The target is the GAF domain of chicken cone cGMP-specific 3',5'-cyclic phosphodiesterase subunit alpha'.

Target sequence: SMEKIVHKTLQRLSQLLARDRCSMFICRSRNGIPEVATRLLNVTPTSKFEDNLVNPDKETVFPLDIGIAGWVAHTKKFFNIPDVKKNNHFSDYLDKKTGYTTVNMMAIPITQGKEVLAVVMALNKLNASEFSKEDEEVFKKYLNFISLVL

Starting nanobody, numbered sequentially like the target: QVQLVESGGGLVQAGGSLRLSCAASGFEYDEDLMAWYRQAPGKQRELVAAIFDEDFVLYADFVKGRFTISRGNAKNTVYLQMNSLSVEDTAVYYCATSDLKKFFGYRPYWGQGTQVTVSS

Structure prediction before any mutation:
Amino acid sequence: SMEKIVHKTLQRLSQLLARDRCSMFICRSRNGIPEVATRLLNVTPTSKFEDNLVNPDKETVFPLDIGIAGWVAHTKKFFNIPDVKKNNHFSDYLDKKTGYTTVNMMAIPITQGKEVLAVVMALNKLNASEFSKEDEEVFKKYLNFISLVL
Amino acid sequence: QVQLVESGGGLVQAGGSLRLSCAASGFEYDEDLMAWYRQAPGKQRELVAAIFDEDFVLYADFVKGRFTISRGNAKNTVYLQMNSLSVEDTAVYYCATSDLKKFFGYRPYWGQGTQVTVSS
């Protein structure tokens, strides 16, 4: 139910930002060690919820020191990254696993108080080399709603 | 200081209708999302509906087309039209919003709530 509401929100963002797709990672602790795991993957304006929801046995999990999602969870900062190949925190592991090529992205932590609950990414701005400042504002606005439902 | 004031609650017979209103004040210029939540006794607060800019709206599954969220002429007012009410809709209904200037460490603002009671 909550995942369905988040999915609809990510579909709207995909439409408004003229980007290829959105994904969400959840933040959790396993044996006292923080990690991020895929929860909604490759959400587009037309994709089906059932196809985007990641089953627990199919999760891709990263510790916080590998990949952009972990970096965002650790730093609690928003990033607009025009070229992921020039970012030392980018890992192409998930791209290779899914056959996708990420070029640019925005990534934002979803917080409640001091705690990061999730990381949301917008991947590959269409018809441009990077996400604009206007794109950043739309992204932030809609993700405040996700904070309410989590 | 942000204030949210709900009104329009009351007692209604099953099958009836109510229109809830929420007025927000006390925030600086920013676009804010507006949402309705409800809480029945012994249950956790749950989303009913939300409205974003340009009339993008979301509804909880239990709404099933019976409720409509809308903005008033001033963007700081939101309504919830509730039709075909049933006993299961009995709850305190809360208006909520967020201040987009508080990007990190987000804290929603809540109203005091308005009681909706549906009798069989």

All structures and binding effects here are computed predictions, and experiments could show something different.

The Y106L variant makes an interaction predicted to lose strength against the starting design, which serves as the template. In the binder's CDR3, Tyr106 rests against target Ser147 and Leu148. Leucine remains hydrophobic but lacks the broad ring, which may cover this surface better. The variant has no reliable modelled pose to confirm that, and it is set aside.

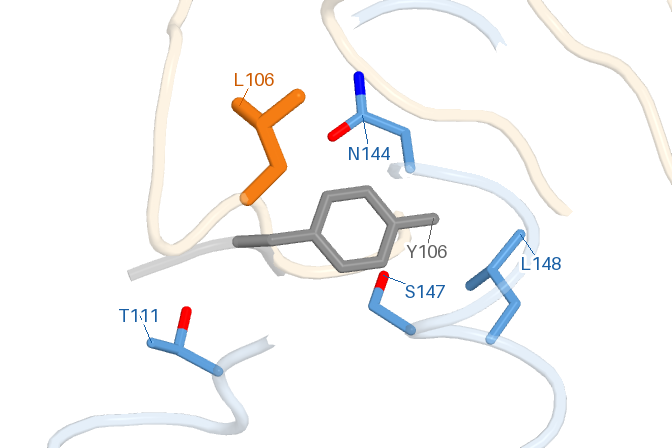
Y106L is shown with the old side chain in gray, the new one in orange and target Thr111, Asn144, Ser147 and Leu148 in blue. The close-ups each come from a single predicted structure, whose polar contacts are dashed; a bond that most other predictions lack is treated as absent in the text.

Once A50I is made, the binder is expected to grip the target about as tightly as the template does. Both alanine and isoleucine at this CDR2 position touch target Phe145. Around the larger side chain, binder Ala35 gains contact with Phe145, but binder Phe52 loses it, and binder Tyr37 gives up its hydrogen bond to the backbone of target Leu148. Such exchanges may cancel out, and Ala50 stays.

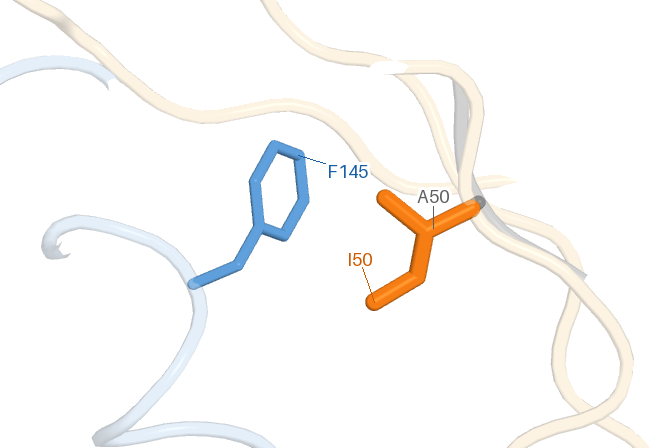
A50I is shown beside target Phe145.

Predicted binding after L100Y remains comparable to the template's. Leu100, in CDR3, lies against target Lys141 and Asn144. Tyrosine might offer these residues a similar nonpolar surface, though its placement is too uncertain to tell. The template keeps leucine.

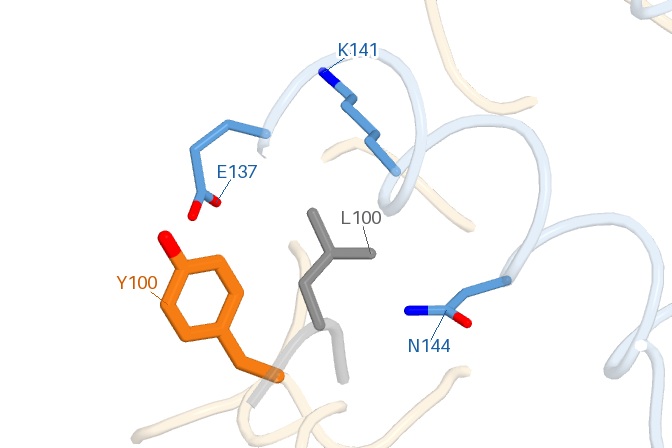
L100Y is shown with target Glu137, Lys141 and Asn144.

With the template as the baseline, F56Q lowers predicted affinity. Phe56, in CDR2, contacts target Arg12 and Tyr142, whose flat guanidinium and aromatic groups are good partners for a ring. A flexible, polar glutamine probably replaces that packing poorly, although the variant yields no dependable pose. The mutation is dropped.

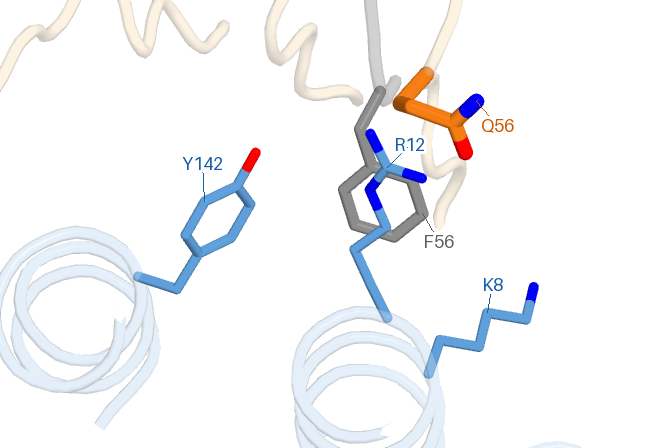
F56Q is shown with target Lys8, Arg12 and Tyr142.

The mutation F56Y makes the binder's modelled hold on the target looser than the template's. Tyrosine preserves the ring that meets target Arg12 and Tyr142, so aromatic character alone is not enough here. The added hydroxyl may be hard to accommodate in this template, but without a trustworthy pose that is only a guess. Phe56 stays.

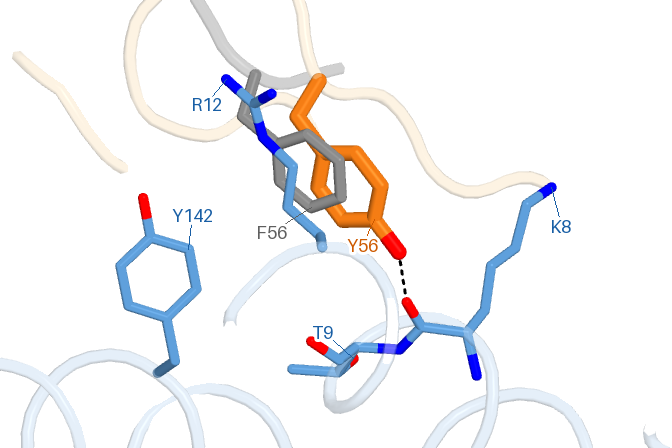
F56Y is shown with target Lys8, Thr9, Arg12 and Tyr142.

The interaction made by the L58A/Y106L variant is computed to be weaker than the template's. Leu58 in CDR2 touches target Lys8 and Phe145, while Tyr106 in CDR3 meets target Ser147 and Leu148. Both mutations shrink a contacting side chain, and the resulting pose is uncertain. Because Y106L is already unfavorable alone, the effect of L58A cannot be separated out. Neither is kept.

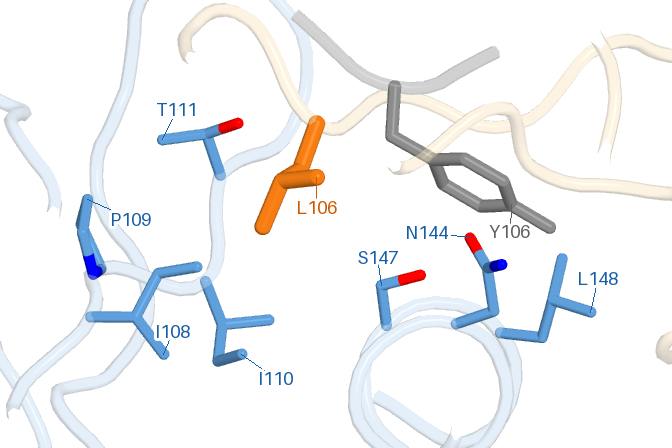
Y106L, from the L58A/Y106L variant, is shown with target residues including Asn144, Ser147 and Leu148.

With L33I/P108Y in place, the binder is predicted to grip the target more tightly than the template does. In CDR1, Leu33 touches target Asn144, Phe145 and Leu148, whereas Ile33 meets Lys141 and Phe145. In CDR3, Tyr108 keeps proline's contact with target Leu148 and adds a hydrogen bond to the backbone of target Asn144. The new bond and altered packing may outweigh the salt bridge lost between binder Asp53 and target Lys141, but neither mutation can be credited alone. Both enter the template.

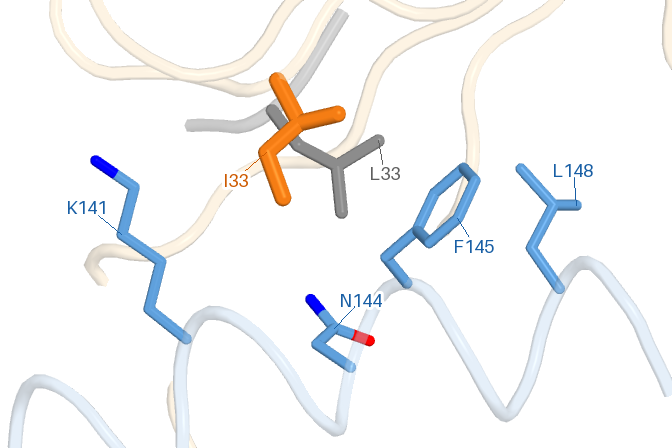
L33I, from the L33I/P108Y variant, is shown with target Lys141, Asn144, Phe145 and Leu148.

After S98A, computed binding improves slightly over the new template. Ser98 in CDR3 forms a hydrogen bond with target Asn144, while alanine makes no persistent target contact in this variant. Binder Asp61 also loses a hydrogen bond to the backbone of target Ser1. These losses do not explain the gain, though a hydrogen bond does not always repay the cost of stripping water from its partners. S98A is carried forward.

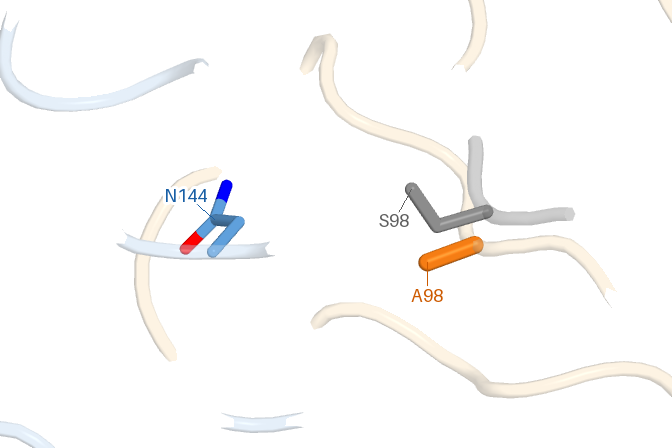
S98A is shown beside target Asn144.

Relative to the template, L100E sharply lowers predicted affinity. The binder's leucine sits against target Lys141 and Asn144, and a glutamate might seem a natural partner for the lysine. However, much of a lysine side chain is hydrocarbon, and burying a charge against it is costly. No reliable pose emerges, but the earlier tolerance of tyrosine suggests that this position needs uncharged bulk. Leu100 stays.

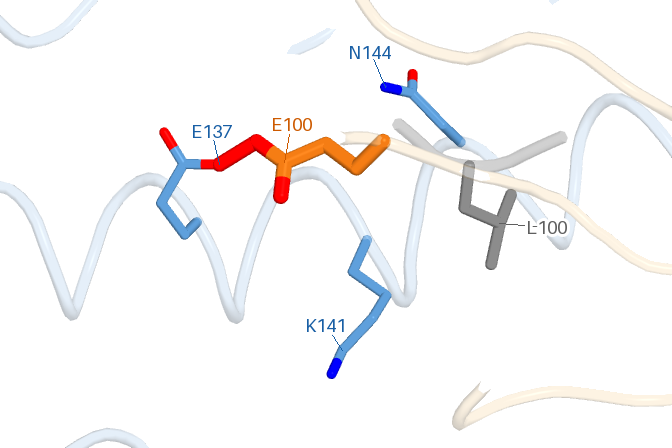
L100E is shown with target Glu137, Lys141 and Asn144.

The mutation D53Q leaves the binder's expected hold neither tighter nor looser. In the current template, Asp53 of CDR2 forms a salt bridge with target Arg12 and a hydrogen bond with target Tyr142. Glutamine gives up the bridge but keeps the hydrogen bond and leans against Tyr142. The pose also shifts, and binder Glu31 gains a salt bridge to target Lys141, which may help compensate. The template is unchanged.

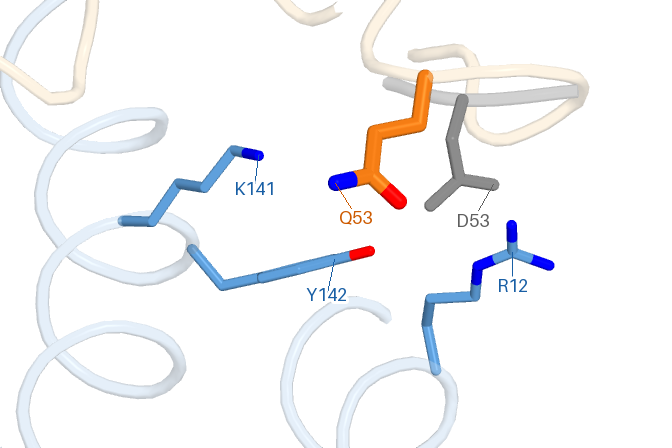
D53Q is shown with target Arg12, Lys141 and Tyr142.

The modelled interaction of the F52L variant gains a great deal of strength over the template. Phe52 in CDR2 contacts target Tyr142 and Phe145, and leucine keeps both while also reaching Lys141. Binder Asp53 switches its salt bridge from target Arg12 to Lys141, binder Val57 gains a backbone hydrogen bond to target Lys8, and binder Leu58 reaches target Ile5. The smaller side chain may let CDR2 settle better against the target's helices, even though CDR3 loses some contact. F52L joins the template.

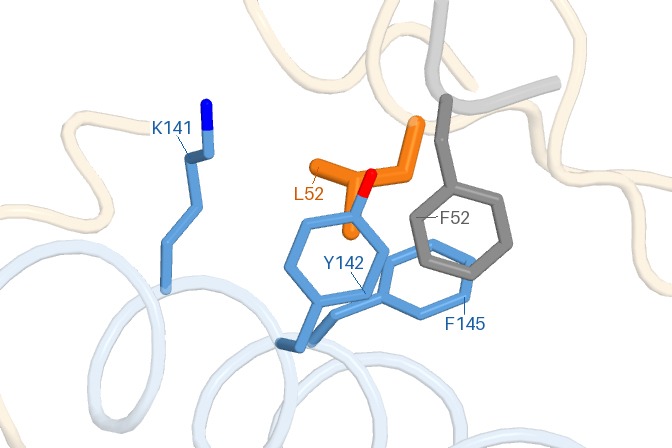
F52L is shown with target Lys141, Tyr142 and Phe145.

Once V57E is made, the binder is predicted to grip more loosely than this template does. The CDR2 position bonds to target Lys8 through its backbone, and glutamate preserves that bond, so the direct contacts do not account for the loss. One possibility is that beta-branched valine better supports the local backbone shape. Val57 is retained.

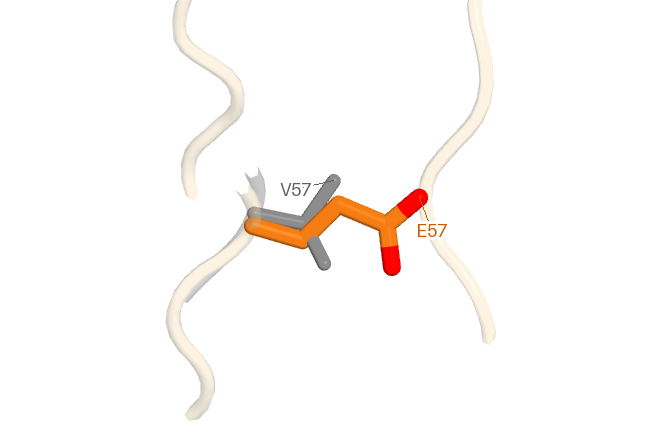
V57E is shown with no target residue near enough to be drawn.

Predicted binding after F56Y, now made on the updated template, remains comparable. Binder Phe56 here lies against target Lys8, Thr9, Arg12, Tyr142 and Phe145. Tyrosine keeps these partners and adds hydrogen bonding to Thr9, including its backbone, which perhaps just repays the cost of burying the hydroxyl. The same mutation is unfavorable in the starting design, so its effect depends on the surrounding sequence. The template keeps phenylalanine.

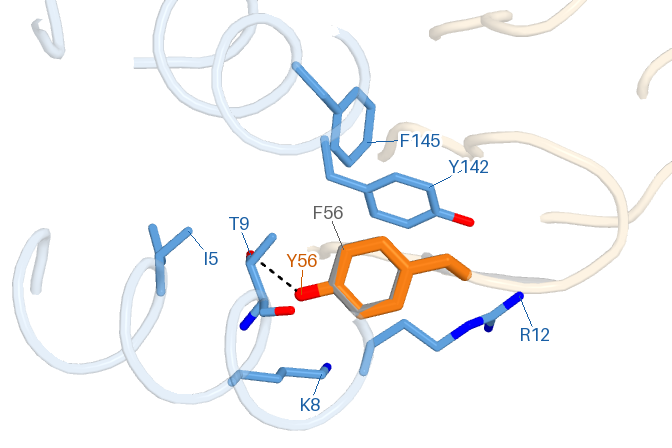
F56Y is shown with target Ile5, Lys8, Thr9, Arg12, Tyr142 and Phe145.

Against the template, D32F greatly lowers computed affinity. Asp32 in CDR1 rests against target Lys141 and forms a salt bridge with it, whereas phenylalanine finds no lasting target contact. Binder Asp53 also loses its bridge to Lys141, and binder Phe56 and Val57 lose their contacts with target Lys8. The charge pair probably helps position the neighboring CDR2 as well, a role a hydrophobic ring cannot fill. Asp32 stays.

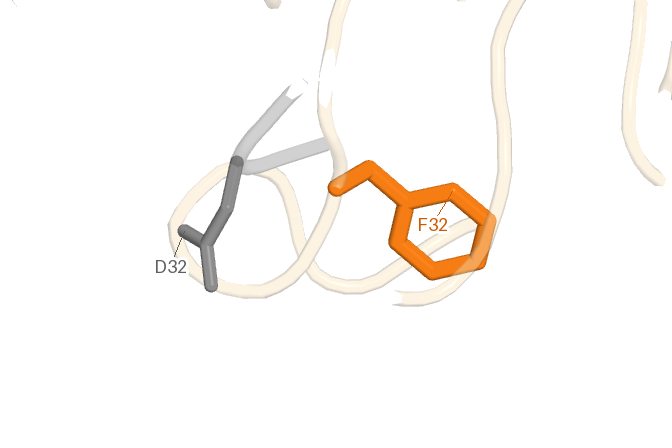
D32F is shown with the old binder laid onto the new pose and no target residue near enough to be drawn.

The mutation F103T makes the binder's predicted hold far looser than the template's. Phe103 in CDR3 lies against target Asn144, while the small, polar threonine instead touches target Lys77 and Pro109. CDR2 changes too, losing the Asp53 bridge to target Lys141, the Val57 bond to target Lys8 and the Leu58 contact with target Ile5. These are the contacts that appear with F52L, so the ring may help maintain that arrangement. The mutation is discarded.

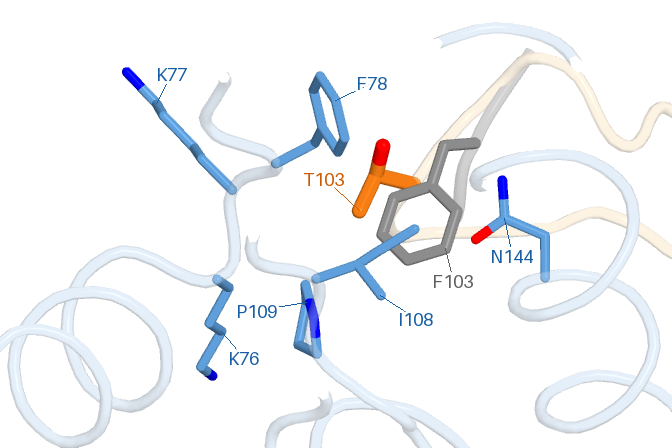
F103T is shown with target residues including Lys77, Pro109 and Asn144.

The best design overall carries L33I/F52L/S98A/P108Y. It is predicted to bind far better than the starting nanobody, with moderate confidence in the modelled interface.

Final sequence: QVQLVESGGGLVQAGGSLRLSCAASGFEYDEDIMAWYRQAPGKQRELVAAILDEDFVLYADFVKGRFTISRGNAKNTVYLQMNSLSVEDTAVYYCATADLKKFFGYRYYWGQGTQVTVSS

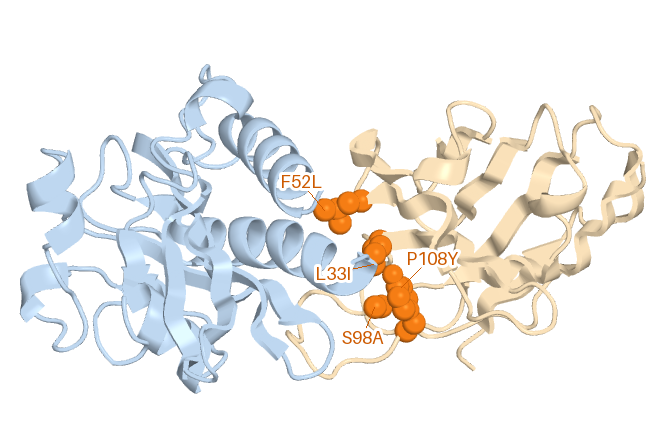
The final complex is shown with the target in pale blue, the binder in pale orange and the side chains that differ from the start as orange spheres.

The predictions favor a binder that covers the helical surface around target Tyr142, Phe145 and Leu148 with well-fitted nonpolar side chains. Binder Ile33, Ala50, Leu52, Phe56 and Leu58 gather around target Phe145, while binder Tyr108 and, in the final model, Ala98 meet target Leu148. Fit seems to matter more than size: leucine is much preferred to phenylalanine at binder position 52, and extra bulk at 50 brings no gain. Alanine has a slight edge over serine at 98, and Ile33 and Tyr108 are supported only as a pair.

Around this core, the models favor acidic partners for the target's basic residues, with binder Asp32 and Asp53 facing target Lys141 and binder Asp55 facing target Arg12, although glutamine is tolerated at 53 in an earlier template. They also favor a ring at binder position 56, a large uncharged residue at 100 and phenylalanine at 103. The changes to avoid are glutamate at binder position 57 or 100, a hydrophobic ring in place of Asp32, and smaller nonaromatic residues at 56, 103 or, judging from the starting design, 106.